# Shaping a minibinder against a helix-turn-helix regulator

The surface this binder covers is mostly helical, with small and polar side chains in the middle, bordering loops, and two glutamates toward one end. It belongs to a helix-turn-helix transcriptional regulator from Alphaproteobacteria. The binder is a 94-residue helical protein that faces it with its first two helices.

Target sequence: MELTQELCKAARGLKQWSVKELAEASGLSVDTLRSFESGRTKRLSVGNQNAAVTAFEAAGIEFIPENGGGAGVRFSERGVDGQ

Starting binder: SNKAERRMKNMEAAVKEFIEILKEAIKSGDKDEAIKDIKEFQRNVKVILKAVEKLQADPKGKSEKEKALEAAMIETLKSLQRFLPELLKFVESQ

The predicted pose of the binder on its target:
Amino acid sequence: MELTQELCKAARGLKQWSVKELAEASGLSVDTLRSFESGRTKRLSVGNQNAAVTAFEAAGIEFIPENGGGAGVRFSERGVDGQ
Amino acid sequence: SNKAERRMKNMEAAVKEFIEILKEAIKSGDKDEAIKDIKEFQRNVKVILKAVEKLQADPKGKSEKEKALEAAMIETLKSLQRFLPELLKFVESQ
């Protein structure tokens, strides 16, 4: 699954992170993230995508691949009954 | 439940990408670009290692396969963390 600008903005919104906070968590520069989220840069390198996705996952975000619906992002589950 | 597998595959792809980018910088004789590429990858490795160690600290609900993949990924990242500074010193000395 590719980290799109939309998924990145959505994940950052769920965490209520500024671009600067994502930069600190992911090791990516603020300029790189702004260029990506604005659409000036169409995709992050594989290394930068991996860093961002893993930082989000460690912060309690889960990315959902397409499976009959579009790709998504949500908070990680913790102790939900019926699971 | 396949998150550990996805992270490992993403890390393998990131290593492959780094090798290709570095090869191109070396072929072109672009020392400054090679240094930039190594430093960027060092930052990626550092952040990913910290994140995966945090995830490993919460073993709840993980299969033995997931735990093994996380451990293997951490070992790989630690090896890269030891190797990349030596690679950087070598490139800087050229």

All structures and outcomes here are computed by structure prediction, and none is measured in an experiment. Each mutant is made from the working design, the best so far, and supersedes it only if predicted to bind more tightly.

## R7L and A13H

Problem: In binder helix 1, Arg7 forms a salt bridge with target Glu57, and Ala13 grazes target Val46. What do leucine and histidine do in their places?

Solution: Predicted affinity decreases sharply, and no reliable binding arrangement emerges. Leucine cannot pair with a carboxylate, a plausible cause, though the histidine may contribute.

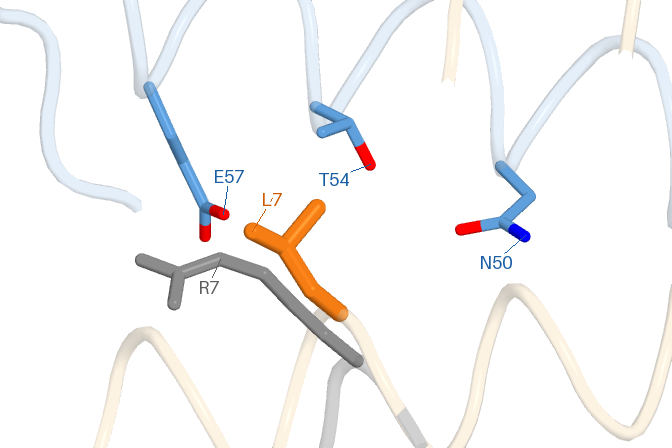
R7L near target Asn50, Thr54 and Glu57, overlaid on the earlier pose, with the old side chain gray, the new one orange and target residues blue. The close-ups each come from a single predicted structure, whose polar contacts are dashed; the text follows the consensus of the predictions, so the two can differ.

## R7N, N10H and A14Q

Problem: Along helix 1, Arg7 pairs with target Glu57, Asn10 rests on target Asn50, and Ala14 lies against target Val46. How do asparagine, histidine and glutamine fare, respectively?

Solution: The mutant is predicted to bind far more weakly, and its placement is uncertain. Lost charge and added bulk are both possible reasons.

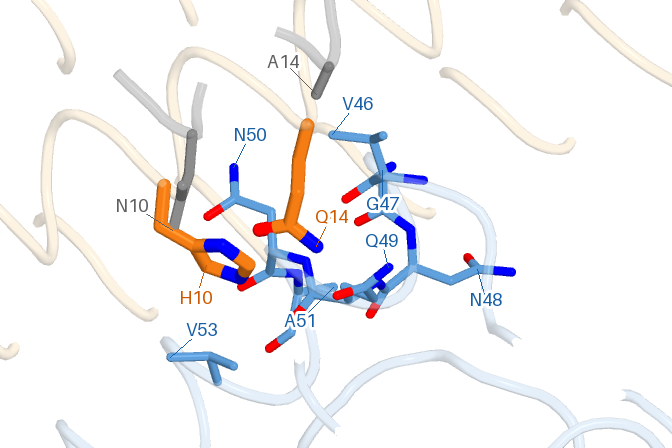
A14Q and N10H overlaid on the earlier pose, with target Val46, Gly47 and Asn50.

## N10Y and K54Y

Problem: Binder Asn10 contacts target Asn50. In helix 2, Lys54 touches target Ala58 and hydrogen-bonds to its backbone. What if both become tyrosine?

Solution: The modelled interface deteriorates severely, leaving no dependable contacts to inspect. One or both rings may be too large to fit.

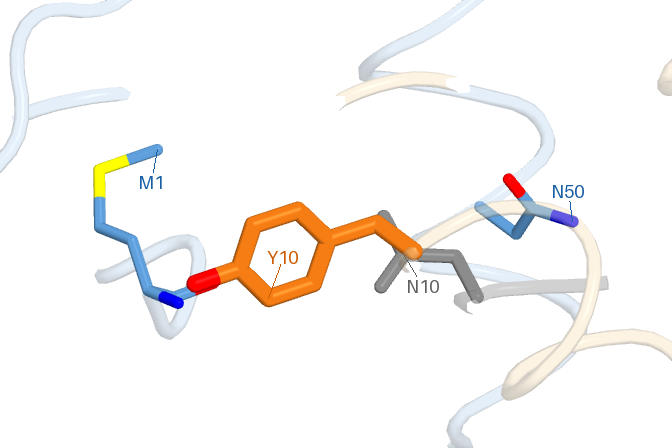
N10Y overlaid on the earlier pose, with target Met1 and Asn50.

## M11I

Problem: Met11, in binder helix 1, only brushes target Asn50. Does a change to isoleucine matter?

Solution: It is predicted to impair binding greatly, and the complex cannot be modelled with confidence. So faint a contact does not explain this. Perhaps the branched side chain disturbs the binder's own helix packing.

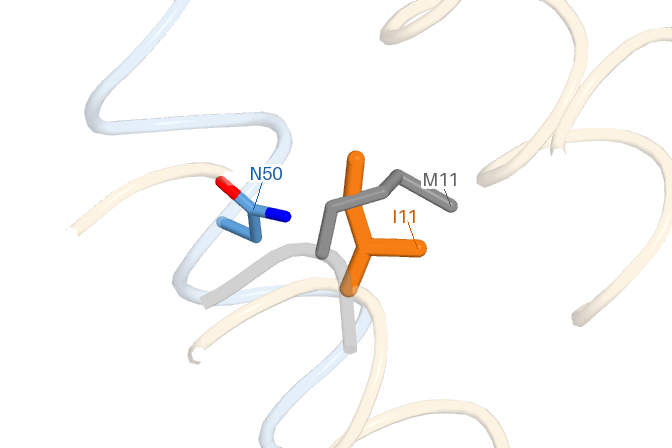
M11I beside target Asn50.

## A13V, E40Y and N44L

Problem: Binder Ala13 grazes target Val46, and Glu40 in helix 2 grazes target Ser45 and Asn48. Binder Asn44 lies against target Gly47 and Ala51 and hydrogen-bonds to target Asn48. What follows from valine, tyrosine and leucine, respectively?

Solution: Predicted affinity falls steeply, with no trustworthy pose. Leucine cannot make the asparagine's hydrogen bond, but any of the three replacements could be responsible.

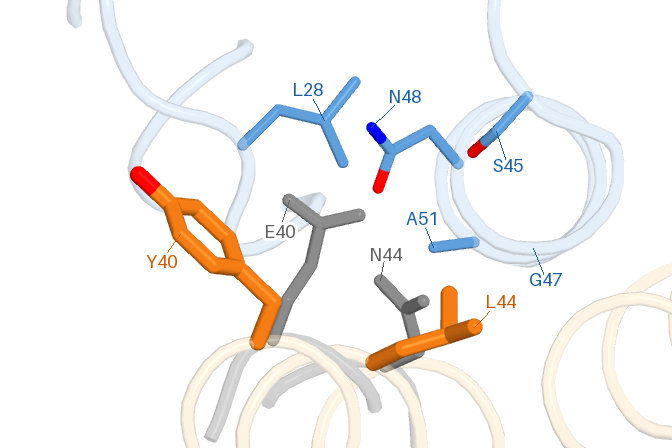
N44L and E40Y overlaid on the earlier pose, with target Ser45, Gly47, Asn48 and Ala51.

## R7N

Problem: Binder Arg7, the partner of target Glu57, becomes asparagine with nothing else changed. What is the effect?

Solution: The binder is predicted to bind much more weakly and finds no convincing position. Short, neutral asparagine cannot reproduce the salt bridge, which suggests that this charge pair anchors the interface. Its loss could also account for the two earlier mutants lacking Arg7.

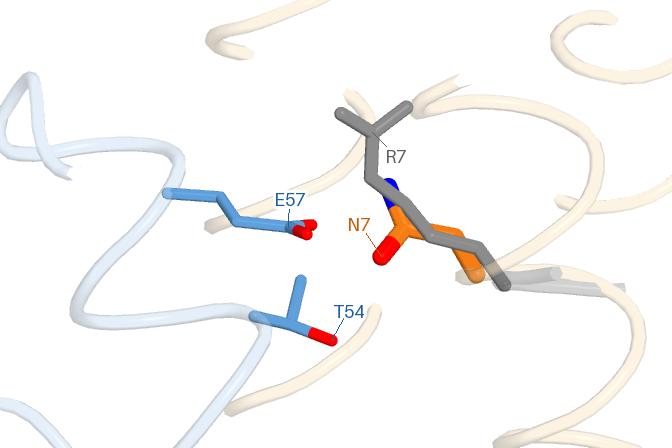
R7N overlaid on the earlier pose, with target Thr54 and Glu57.

## N10D, I48Y and K54N

Problem: Binder Asn10 touches target Asn50, Ile48 in helix 2 sits on target Asn50 and Ala51, and Lys54 hydrogen-bonds to target Ala58. How do aspartate, tyrosine and asparagine compare?

Solution: Predicted affinity is about the same, so the working design stays. Binder Asp10 bonds to target Asn50 through its own backbone, Tyr48 keeps only the Asn50 contact, and Asn54 has no lasting partner.

Elsewhere, binder Glu17 trades a hydrogen bond to target Gly47 for a salt bridge with target Arg43. Binder Glu40 engages target Ser45 and Asn48, while Lys3 leaves target Glu62. The gains and losses may cancel.

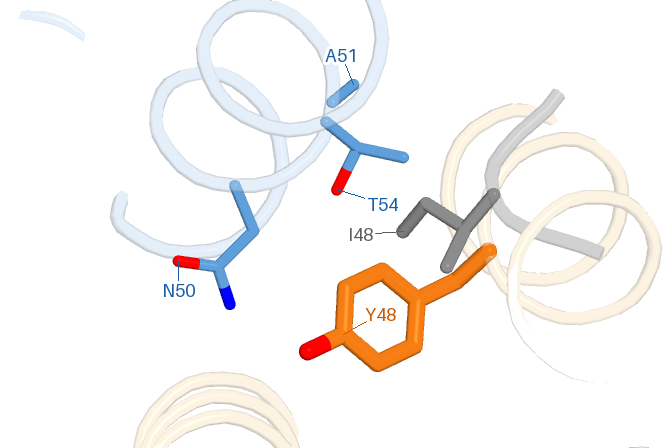
I48Y with target Asn50, Ala51 and Thr54.

## A51G

Problem: Ala51, in binder helix 2, presses against target Thr54. What happens when glycine removes its methyl group?

Solution: The modelled interface improves, and this mutant becomes the working design. Gly51 only skims target Thr54 and Ala58, but binder Val47 now reaches target Ala51, the backbone of binder Asn10 bonds to target Asn50, and Glu17 pairs with target Arg43. Binder Arg6 loses a salt bridge with target Glu57, and Glu17 its bond to target Gly47.

Glycine usually destabilizes a helix, but here the freed space may let the two surfaces settle together better.

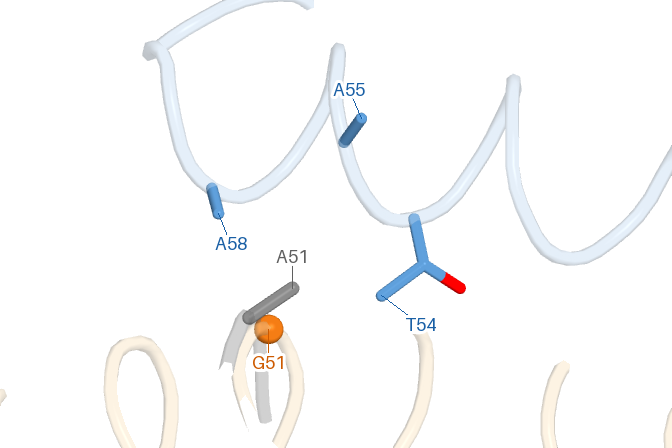
A51G with target Thr54, Ala55 and Ala58.

## E40F

Problem: Binder Glu40 makes only glancing contact with target Ser45 and Asn48. How does phenylalanine do there?

Solution: Predicted affinity drops heavily, and no credible complex forms. The old contacts offer little explanation, but a large nonpolar ring may suit this polar spot poorly. That would also fit the earlier mutant containing E40Y.

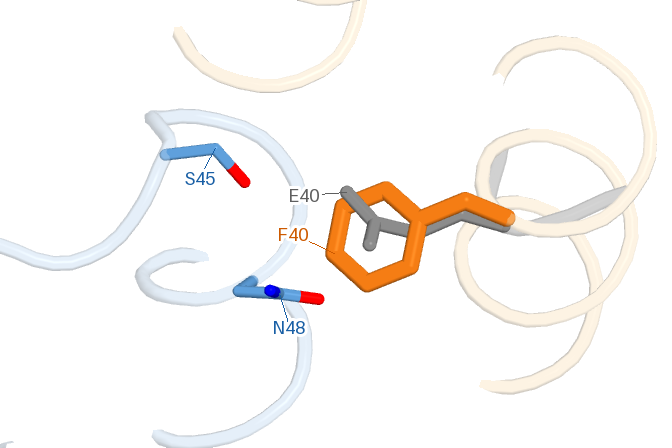
E40F overlaid on the earlier pose, with target Ser45 and Asn48.

## A14G and S93A

Problem: Binder Ala14 rests on target Val46, while Ser93 in helix 3 has no stable target contact. What comes of glycine at 14 and alanine at 93?

Solution: The mutant is predicted to bind more tightly, and both replacements are carried forward. Gly14 lightly touches target Val46 and Asn50, and Ala93 still makes no stable contact. Extra room for helix 1 is a reasonable guess, although neither replacement is tested alone.

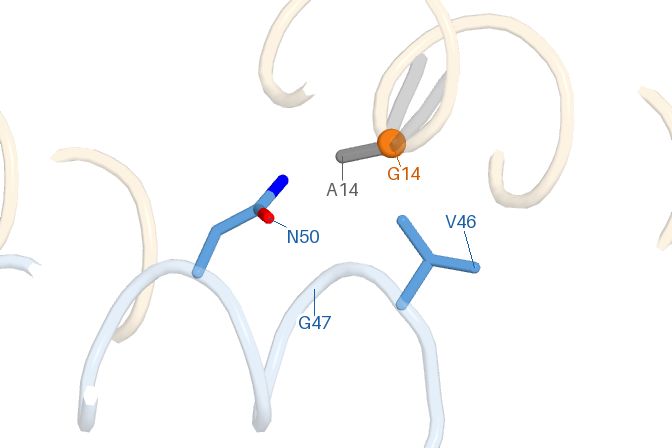
A14G with target Val46, Gly47 and Asn50.

## N2T, E20S and K54I

Problem: Binder Asn2, in a loop, and Glu20, in helix 1, make no consistent target contact. Lys54 touches target Ala58 and bonds to its backbone. What do threonine, serine and isoleucine bring, respectively?

Solution: Predicted affinity increases, and all three enter the working design. Thr2 and Ser20 remain uninvolved, while Ile54 keeps the contact with target Ala58 without the hydrogen bond. A nonpolar side chain may suit that alanine, but the credit belongs to the set.

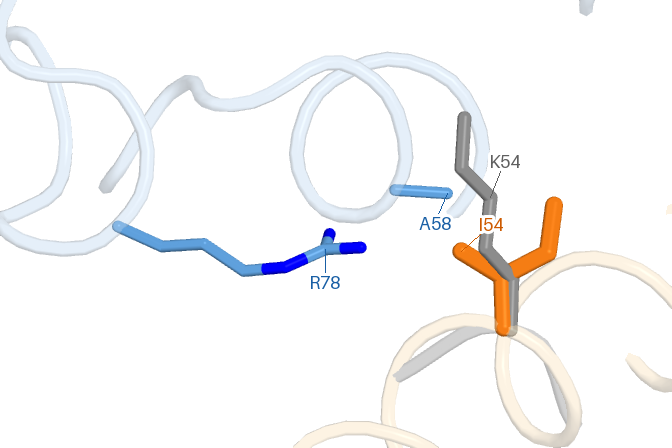
K54I with target Ala58 and Arg78.

## K3R, V47L and D58N

Problem: Binder Lys3 forms a salt bridge with target Glu62, Val47 in helix 2 sits on target Ser26 and Ala51, and loop residue Asp58 has no regular partner. Do arginine, leucine and asparagine change the picture?

Solution: Together they are predicted to impair binding severely. Arg3 keeps the salt bridge but comes close to the positive charge of target Arg78, which Asn58 also grazes. Leu47 retains target Ser26 and exchanges target Ala51 for Gly27, which binder Arg43 now touches and hydrogen-bonds to as well. Charge repulsion or shifted packing could outweigh those new contacts.

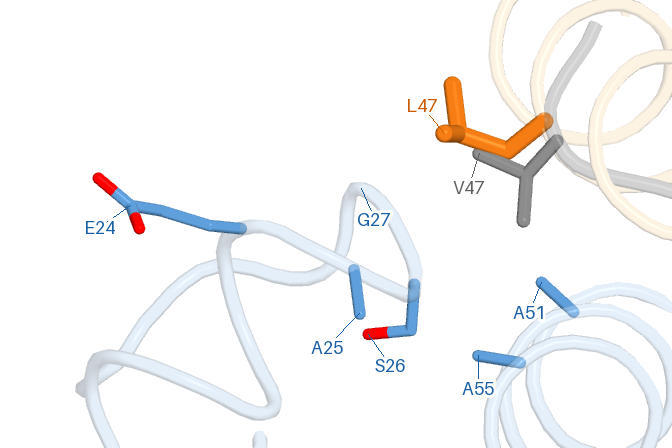
V47L with target Ser26, Gly27 and Ala51.

## N10A

Problem: Binder Asn10 hydrogen-bonds to target Asn50 through its own backbone. What does alanine do here?

Solution: The modelled interface is essentially unchanged, and the working design keeps Asn10. Ala10 makes the same backbone bond, which probably explains why the amide side chain is dispensable.

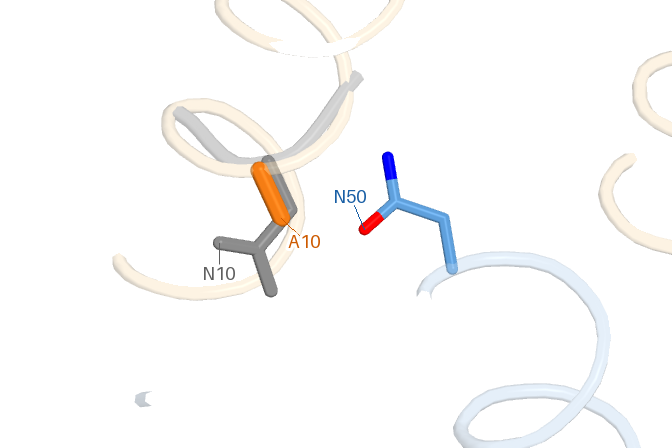
N10A beside target Asn50.

## G14A, E17R and I54P

Problem: Binder Gly14 skims target Val46 and Asn50, and Ile54 touches target Ala58. In helix 1, Glu17 lies against target Ser45 and Val46 and bonds to the backbone of Val46 and Gly47. What if Gly14 becomes alanine, Glu17 arginine and Ile54 proline?

Solution: A large decrease in affinity is predicted, with no dependable pose. Arginine cannot accept backbone hydrogen bonds as glutamate does, proline can distort a helix, and alanine restores bulk. Their effects cannot be separated.

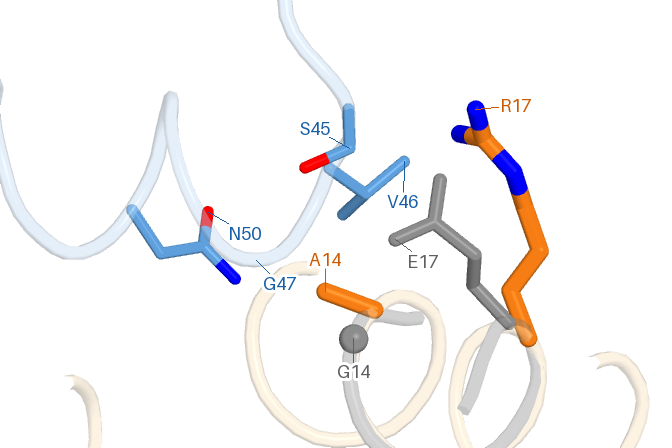
E17R and G14A overlaid on the earlier pose, with target Ser45, Val46, Gly47 and Asn50.

## I54V

Problem: Binder Ile54 lies against target Ala58. How does the shorter valine compare?

Solution: Predicted affinity holds about level, and isoleucine is retained. Val54 still reaches target Ala58, so the extra carbon seems to add little.

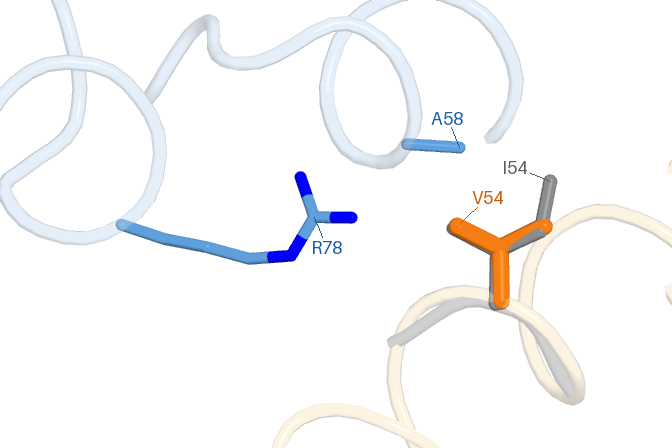
I54V with target Ala58 and Arg78.

## N44Q and I48S

Problem: Binder Asn44 touches target Gly47 and hydrogen-bonds to target Asn48, while Ile48 covers target Asn50, Ala51 and Thr54. What results from glutamine at 44 and serine at 48?

Solution: The modelled interface deteriorates drastically, and the binder's position becomes uncertain. Glutamine may place its amide too far out, and serine offers little nonpolar surface. Either could be the cause.

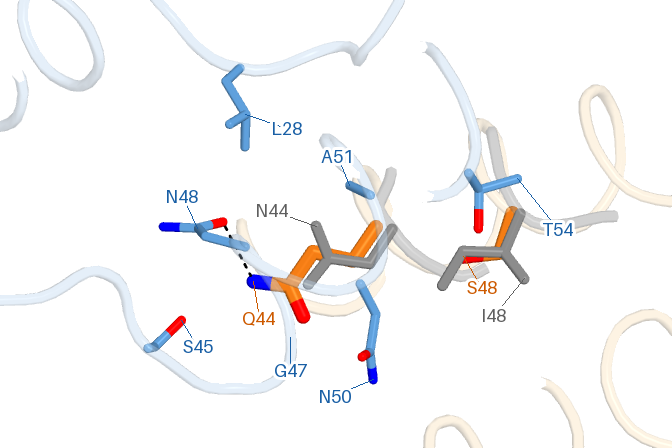
N44Q and I48S overlaid on the earlier pose, with target Gly47, Asn48, Asn50, Ala51 and Thr54.

## The resulting design

The best design carries N2T, A14G, E20S, A51G, K54I and S93A. It is predicted to bind far more tightly than the starting binder, and its interface is modelled with confidence.

Final binder: STKAERRMKNMEAGVKEFISILKEAIKSGDKDEAIKDIKEFQRNVKVILKGVEILQADPKGKSEKEKALEAAMIETLKSLQRFLPELLKFVEAQ

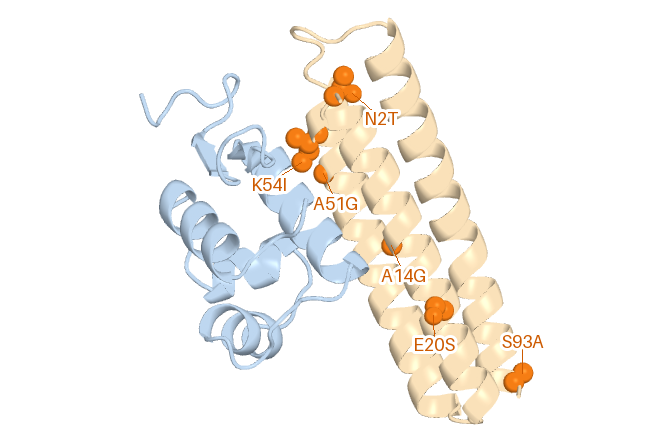
The final complex, with the target pale blue, the binder pale orange and side chains that differ from the start as orange spheres.

## What this target wants from a binder

The predictions favor positive charge facing the target's glutamates, most clearly binder Arg7 at Glu57, with Lys3 at Glu62. They also favor keeping binder Glu17 at the backbone of target Val46 and Gly47, and binder Asn44 at target Asn48, though neither is changed in isolation.

Helix 2 supplies the nonpolar contacts: Val47 on target Ser26 and Ala51, Ile48 on target Asn50, Ala51 and Thr54, and Leu55 on target Glu57 and Ala58. Isoleucine or valine serves at binder position 54. Where the helices approach closely, the models prefer glycine at binder position 51 and, less certainly, at 14. Position 10 bonds through its backbone and accepts asparagine or alanine.

The clearest things to avoid are losing the charge at binder position 7, isoleucine at 11 and an aromatic ring at 40. Proline in helix 2 and arginine near target Arg78 are also suspect, but each appears only alongside other replacements.